Client: The target is a PemK/MazF family toxin from a type II toxin-antitoxin system of Bacilli. Its site mixes acidic side chains with hydrophobic ones, so how does a nanobody cover the greasy parts while giving the charges partners?

Target: MSSNSQFIGELRTSRFKYFDVKTNKLAFKSRPVLIVGCEKEVGPCDFTVLPVSTISNPANIIPDFDIFISMQEFPTLNLSRDSYCRTSKVSTVHSKDVGTKKIATLKDIYPELYHEIQTKFNLFSNSLF

Starting nanobody: EVQLQASGGGLVQPGGSLRLSCAASGISVSRATMSWYRQAPGKQREVVATIASTGVTYYQDSVEGRFTISRDMAKNTVYLQMNSLKPEDTAVYFCNAYAYSPNKGFYWGQGTQVTVSS

Here is the predicted structure of the unmutated complex.
Amino acid sequence: MSSNSQFIGELRTSRFKYFDVKTNKLAFKSRPVLIVGCEKEVGPCDFTVLPVSTISNPANIIPDFDIFISMQEFPTLNLSRDSYCRTSKVSTVHSKDVGTKKIATLKDIYPELYHEIQTKFNLFSNSLF
Amino acid sequence: EVQLQASGGGLVQPGGSLRLSCAASGISVSRATMSWYRQAPGKQREVVATIASTGVTYYQDSVEGRFTISRDMAKNTVYLQMNSLKPEDTAVYFCNAYAYSPNKGFYWGQGTQVTVSS
Repeated sequence: MSSNSQFIGELRTSRFKYFDVKTNKLAFKSRPVLIVGCEKEVGPCDFTVLPVSTISNPANIIPDFDIFISMQEFPTLNLSRDSYCRTSKVSTVHSKDVGTKKIATLKDIYPELYHEIQTKFNLFSNSLF
Repeated sequence: EVQLQASGGGLVQPGGSLRLSCAASGISVSRATMSWYRQAPGKQREVVATIASTGVTYYQDSVEGRFTISRDMAKNTVYLQMNSLKPEDTAVYFCNAYAYSPNKGFYWGQGTQVTVSS
């Protein structure tokens, strides 16, 4: 039986729902996420994730919590675009919505970057409540 | 001050071997992700091999099985053993470190030329 904790530290695509005002319907888009937690060790569950996405408007960058990941500097992360790991945009996704193809094991190849991500998320979480 | 000193390049015939060395100071190779990059004339710099602080390795498809990245913690040095060299391996090779301490960032060494020619 595979353990859900084996996904922690991996970049994978995840499907996200959004309301498309143009069609007046729910739609889906996929984006890379870093998996940082799982609800339980075995079986379908929720994962806690941080989005890894582009930020087209520089005014939306949150310097205290957004970590830039250059394709050129991090080619082994296999990202298709320069991206930000957005540690303050934490969310949950169900394991069934996470892609079966691993993009990269960020925790293993860049453990120093993974530690920075954890540190910035901890700073964000300490600012809540 | 972080310094990376790459050496070991040279001229070699196809099928030959070279070992590149990258001596680090100011950082520990055991606490950094160390990489070799190469840049051929008119081309973009590309990653060739990476060794994470954990010991996990990555190789570009075109060099896997021919090149081996390794490190010597006592000498604070990273190596690239290049076997079965081909003309397309001709490039300037650069040592790179991604480190979080003393300051987060990428650190680059001077390049060393590798030329594979008859």

Consultant: Every structure and binding effect here is a computed prediction, not an experimental finding. Numbering runs sequentially along each chain, without an antibody scheme. Initially, the binder's CDR2 loop lies against target Ile109 and Pro111, while CDR1 and CDR2 hydrogen-bond to target Glu112. CDR3 covers target Phe74 and Leu113, along with nearby glutamates.

Client: Tell me whether mutating the binder's threonine 33 to histidine and threonine 54 to tyrosine improves affinity.

Consultant: No, predicted affinity drops sharply, and no reliable pose emerges. Binder Thr33, in CDR1, normally hydrogen-bonds to the target's Glu112 and Ile109 backbone, while Thr54, in CDR2, rests on target Pro111. The larger rings may not fit, though neither can be blamed alone.

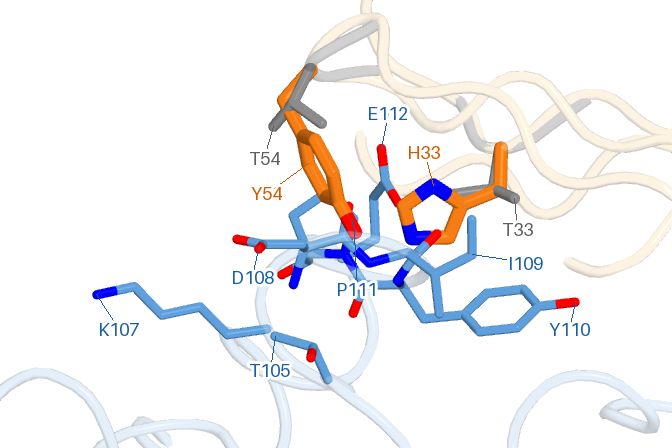
Threonine 33 to histidine and threonine 54 to tyrosine, overlaid on the earlier pose near target Ile109, Pro111 and Glu112, with old side chains gray, new ones orange and target residues blue. The close-ups each come from a single predicted structure, whose polar contacts are dashed; the text follows the consensus of the predictions, so the two can differ.

Client: Should threonine 33 to tryptophan with phenylalanine 106 to asparagine be avoided?

Consultant: Yes, modelled binding falls steeply, leaving no credible placement. Tryptophan replaces the small hydroxyl that serves target Glu112, and asparagine removes a CDR3 ring lying against target Glu73 and Phe74. Crowding or lost packing could be responsible.

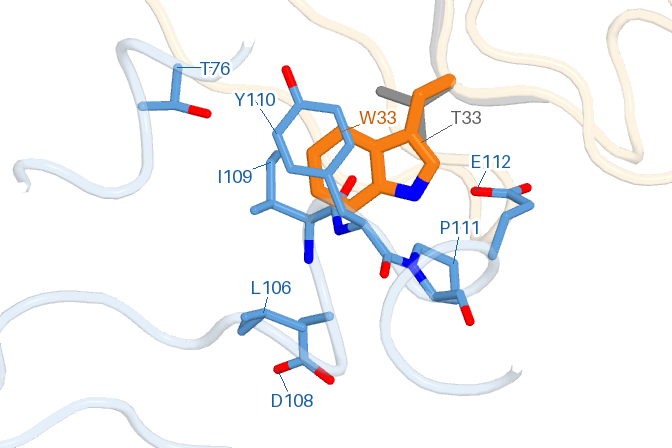
Threonine 33 to tryptophan, overlaid on the earlier pose near target Tyr110 and Glu112.

Client: After serine 53 to methionine, threonine 54 to isoleucine, valine 56 to phenylalanine and tyrosine 100 to asparagine, does it bind more or less avidly?

Consultant: Far less avidly, the prediction suggests, with no dependable pose. The original CDR2 residues meet target Glu112, Pro111 and Asp108 respectively, and binder Tyr100 lies along target Glu112 and Glu116. Losing both serine's hydrogen bond and tyrosine's broad ring plausibly contributes.

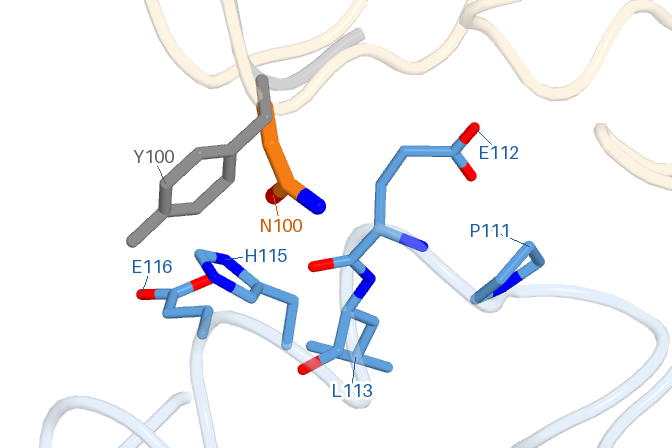
Tyrosine 100 to asparagine, overlaid on the earlier pose near target Glu112 and Glu116.

Client: Does serine 53 to valine with tyrosine 98 to valine strengthen binding?

Consultant: No, computed binding gets much weaker and the pose becomes uncertain. In CDR3, Tyr98 spans target Phe74, Tyr110, Glu112 and Leu113. Valine probably lacks that reach, and at binder position 53 it offers no hydroxyl.

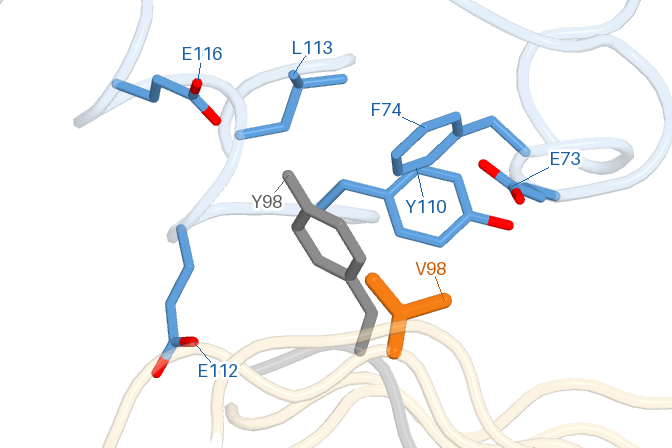
Tyrosine 98 to valine, beside target Phe74, Tyr110 and Leu113.

Client: Say whether combining threonine 50 to alanine, serine 53 to asparagine, threonine 57 to isoleucine and tyrosine 58 to threonine hurts or helps.

Consultant: It hurts predicted binding badly, and no convincing complex forms. Binder Thr50 and Tyr58 normally cover target Ile109 and Thr76, so shrinking them may strip away packing. Asparagine may misplace the hydrogen bond to target Glu112, while binder Thr57 has little contact to lose.

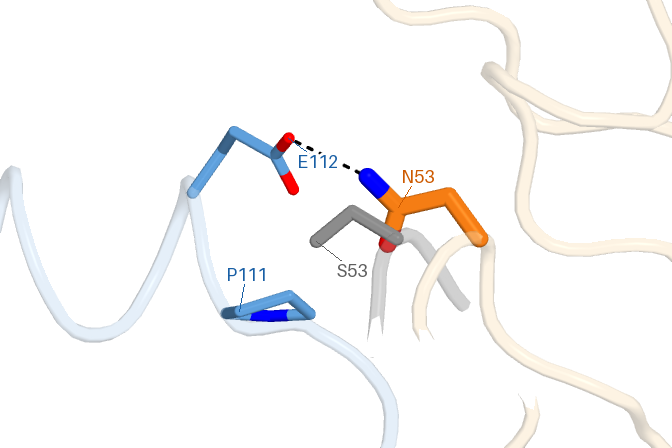
Serine 53 to asparagine, beside target Pro111 and Glu112.

Client: Does threonine 54 to serine alone leave binding unchanged?

Consultant: No, expected binding goes down a long way, without a trustworthy pose. Serine keeps the hydroxyl but lacks a methyl group that may rest on target Pro111. That small contact hardly explains so large a loss.

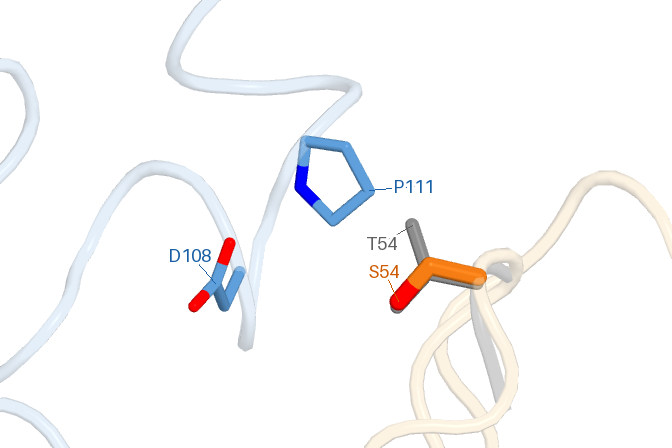
Threonine 54 to serine, beside target Asp108 and Pro111.

Client: Does affinity improve with tyrosine 100 to phenylalanine, serine 101 to asparagine, proline 102 to glycine and lysine 104 to arginine?

Consultant: Yes, predicted affinity improves, and this variant becomes the working design. Binder Arg104 keeps lysine's salt bridge to target Glu116 and gains more from the target: a salt bridge to Glu73, a hydrogen bond to the Phe68 backbone and packing against Phe74. Its flat guanidinium group can serve several partners at once. Binder Phe100 extends onto target His115 and Thr119. Binder positions 101 and 102 make no lasting contact but might reshape CDR3, so no single mutation earns the credit.

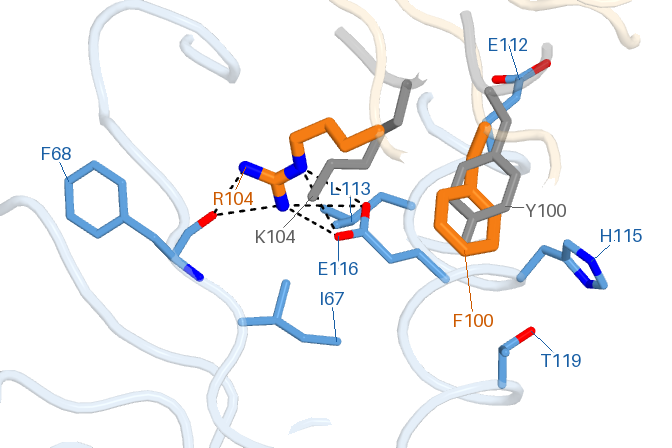
Lysine 104 to arginine and tyrosine 100 to phenylalanine, beside target Phe68, His115, Glu116 and Thr119.

Client: Should I avoid combining valine 56 to glutamine, phenylalanine 100 to isoleucine, arginine 104 to threonine and phenylalanine 106 to lysine?

Consultant: Yes, modelled binding drops far below the working design's, with no settled pose. The binder gives up arginine's salt bridges and two aromatic rings, and changes its contact with target Asp108. CDR3 probably loses much of its grip.

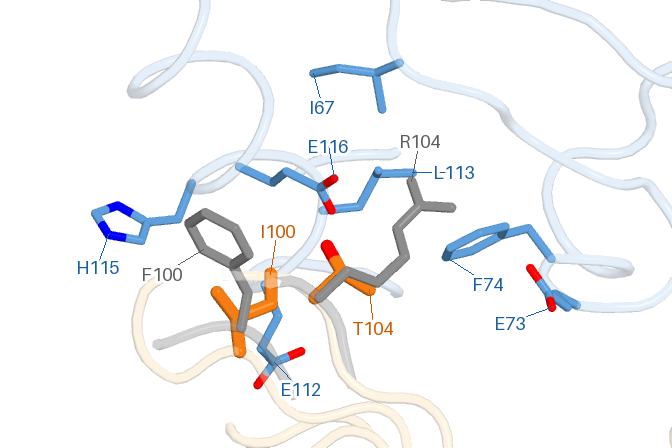
Arginine 104 to threonine and phenylalanine 100 to isoleucine, overlaid on the earlier pose near target Glu73 and Glu116.

Client: After arginine 31 to proline, threonine 33 to valine, threonine 57 to leucine and tyrosine 98 to glutamate, is binding more or less avid?

Consultant: Less avid, by prediction, and the pose changes. Binder Val33 now touches target Asp64, binder Glu98 pairs with target Lys120, and the binder's Leu57 backbone hydrogen-bonds to target Asn126. Binder Pro31 has no stable partner. Losing a hydroxyl and adding negative charge near target Glu112 may disfavor the original placement.

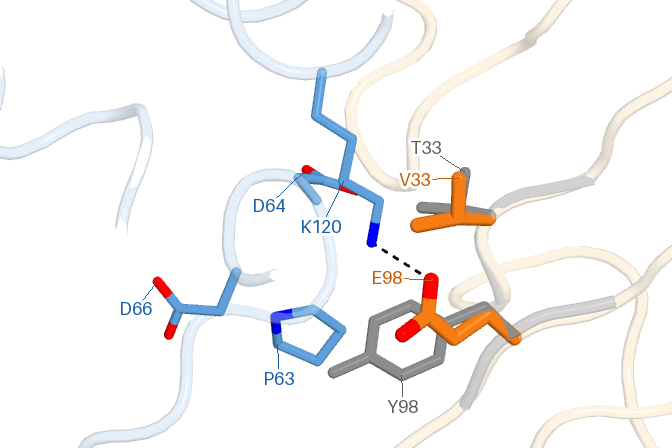
Tyrosine 98 to glutamate and threonine 33 to valine, with the old binder overlaid on the new pose near target Asp64 and Lys120.

Client: Does phenylalanine 100 to isoleucine with arginine 104 to serine strengthen binding?

Consultant: No, computed binding weakens. Binder Ile100 reaches only target Glu112, where the ring stretches along the helix. Binder Ser104 hydrogen-bonds to target Glu116 but loses the salt bridges and the bond to target Phe68. Reduced reach and charge are likely causes.

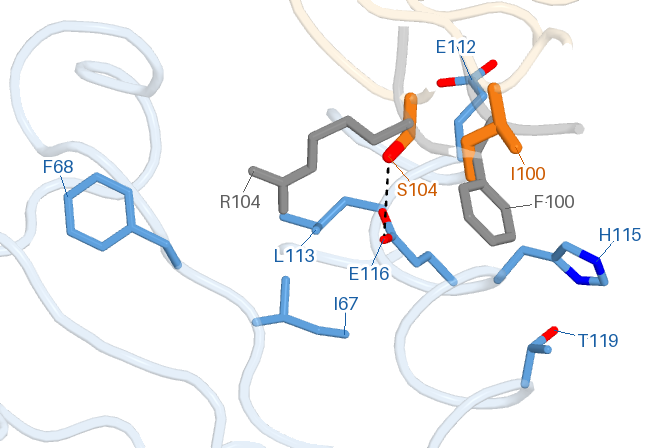
Arginine 104 to serine and phenylalanine 100 to isoleucine, beside target Phe68, Glu112 and Glu116.

Client: Say whether alanine 99 to proline hurts or helps.

Consultant: It hurts severely in the prediction, leaving the pose unresolved. Binder Ala99 only grazes target Glu112, so contacts don't explain this. Proline restricts the backbone and removes its amide hydrogen, which may distort CDR3.

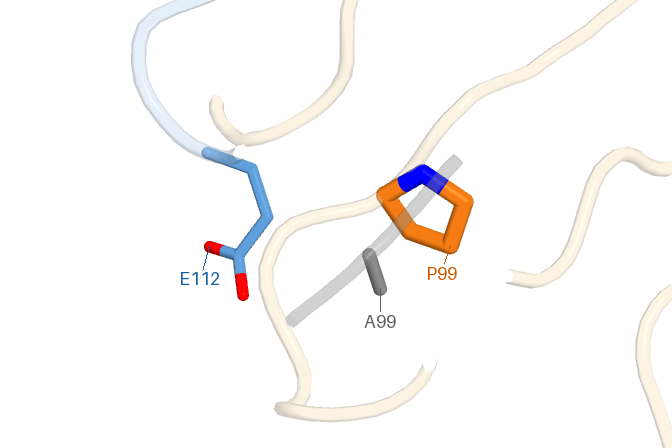
Alanine 99 to proline, beside target Glu112.

Client: Does threonine 50 to isoleucine leave binding unchanged?

Consultant: No, predicted binding goes up, and the mutation joins the working design. This CDR2 position keeps its contact with target Ile109 and now reaches target Thr76. A larger, nonpolar side chain seems a better match for that hydrophobic neighborhood.

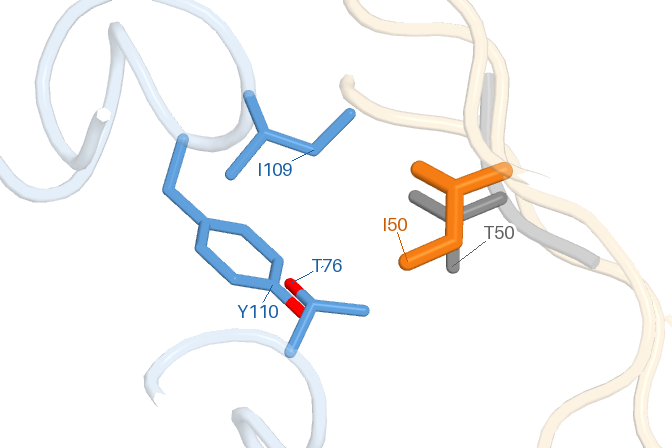
Threonine 50 to isoleucine, beside target Thr76, Ile109 and Tyr110.

Client: Tell me whether serine 53 to tryptophan improves affinity.

Consultant: No, modelled affinity drops heavily. Tryptophan lies against target Pro111 and Glu112 but forfeits serine's hydrogen bond to that glutamate. Although binder Thr33 gains a backbone bond to it, a small hydroxyl appears more useful here than extra surface.

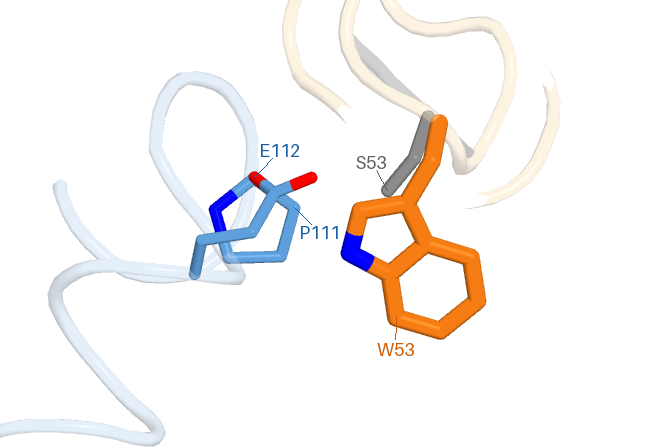
Serine 53 to tryptophan, beside target Pro111 and Glu112.

Client: Should phenylalanine 100 to tyrosine with phenylalanine 106 to leucine be avoided?

Consultant: No, it boosts expected binding, and both mutations enter the working design. The restored binder Tyr100 keeps phenylalanine's contacts, including target His115 and Thr119, so either ring can reach them. Binder Leu106 still touches target Glu73, now joined by framework Trp108, perhaps because leucine leaves room. Binder Tyr98 loses a hydrogen bond to the target's Leu113 backbone. Which mutation drives the gain is unclear.

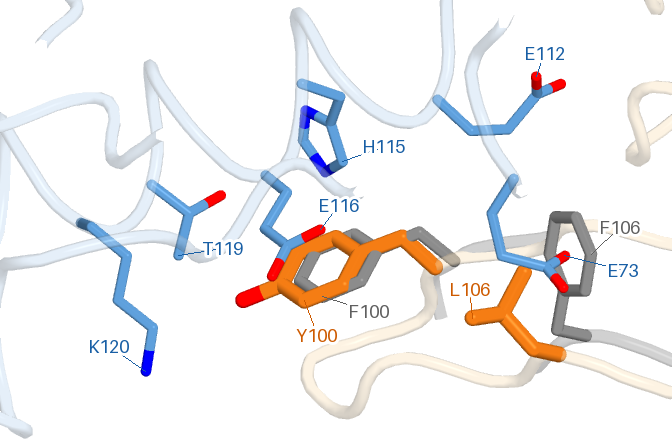
Phenylalanine 100 to tyrosine and phenylalanine 106 to leucine, beside target Glu73, His115 and Thr119.

Client: After alanine 52 to valine and tyrosine 98 to asparagine, does it bind more or less avidly?

Consultant: Much less avidly, as modelled, with no reliable placement. Binder Ala52 nestles against target Ile109 and Pro111, where valine may be crowded. Asparagine probably cannot replace tyrosine's coverage of target Phe74 and Leu113 or reach its hydrogen-bond partner, target Glu116.

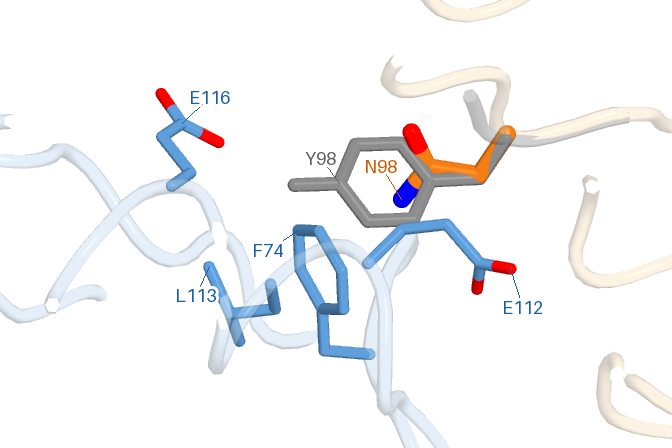
Tyrosine 98 to asparagine, overlaid on the earlier pose near target Phe74, Leu113 and Glu116.

Client: Does isoleucine 50 to proline strengthen binding?

Consultant: No, predicted binding gets far weaker. In the working design, binder Ile50 now sits against target Ile109 and Tyr110. Proline touches only target Thr76, and binder Ala52 also loses target Ile109, suggesting a disturbed strand.

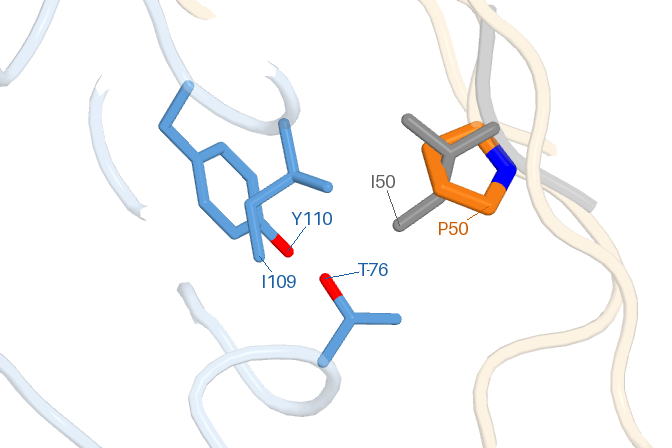
Isoleucine 50 to proline, beside target Thr76, Ile109 and Tyr110.

Client: Which design comes out best?

Consultant: The one carrying threonine 50 to isoleucine, serine 101 to asparagine, proline 102 to glycine, lysine 104 to arginine and phenylalanine 106 to leucine. It is predicted to bind far better than the start, with a confidently modelled interface.

Final nanobody: EVQLQASGGGLVQPGGSLRLSCAASGISVSRATMSWYRQAPGKQREVVAIIASTGVTYYQDSVEGRFTISRDMAKNTVYLQMNSLKPEDTAVYFCNAYAYNGNRGLYWGQGTQVTVSS

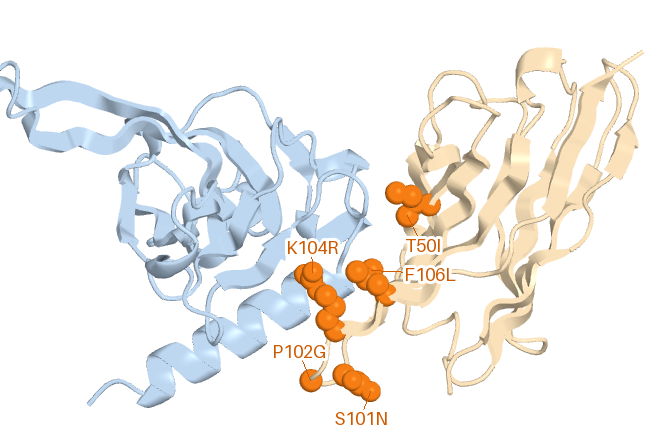
The whole final complex, with the target pale blue, the binder pale orange and side chains that differ from the start as orange spheres.

Client: What does this target want from a binder?

Consultant: The predictions favor small hydroxyl side chains at binder positions 33 and 53 to hydrogen-bond with target Glu112. They favor binder Ile50, Ala52 and Thr54 over the target's hydrophobic stretch of Ile109, Tyr110 and Pro111. In CDR3, they favor Tyr98 across target Phe74 and Leu113, an aromatic ring at binder position 100 along the helix, binder Arg104 linking target Glu116 to the target's Phe68 backbone, and binder Leu106 beside target Glu73. Several of these preferences rest on combined mutations.

The clearest things to avoid in the binder are proline at 50 or 99, tryptophan at 53 and serine at 54. Variants that enlarge position 33, or replace Tyr98 or Arg104, also have weaker predicted binding, though always alongside other changes.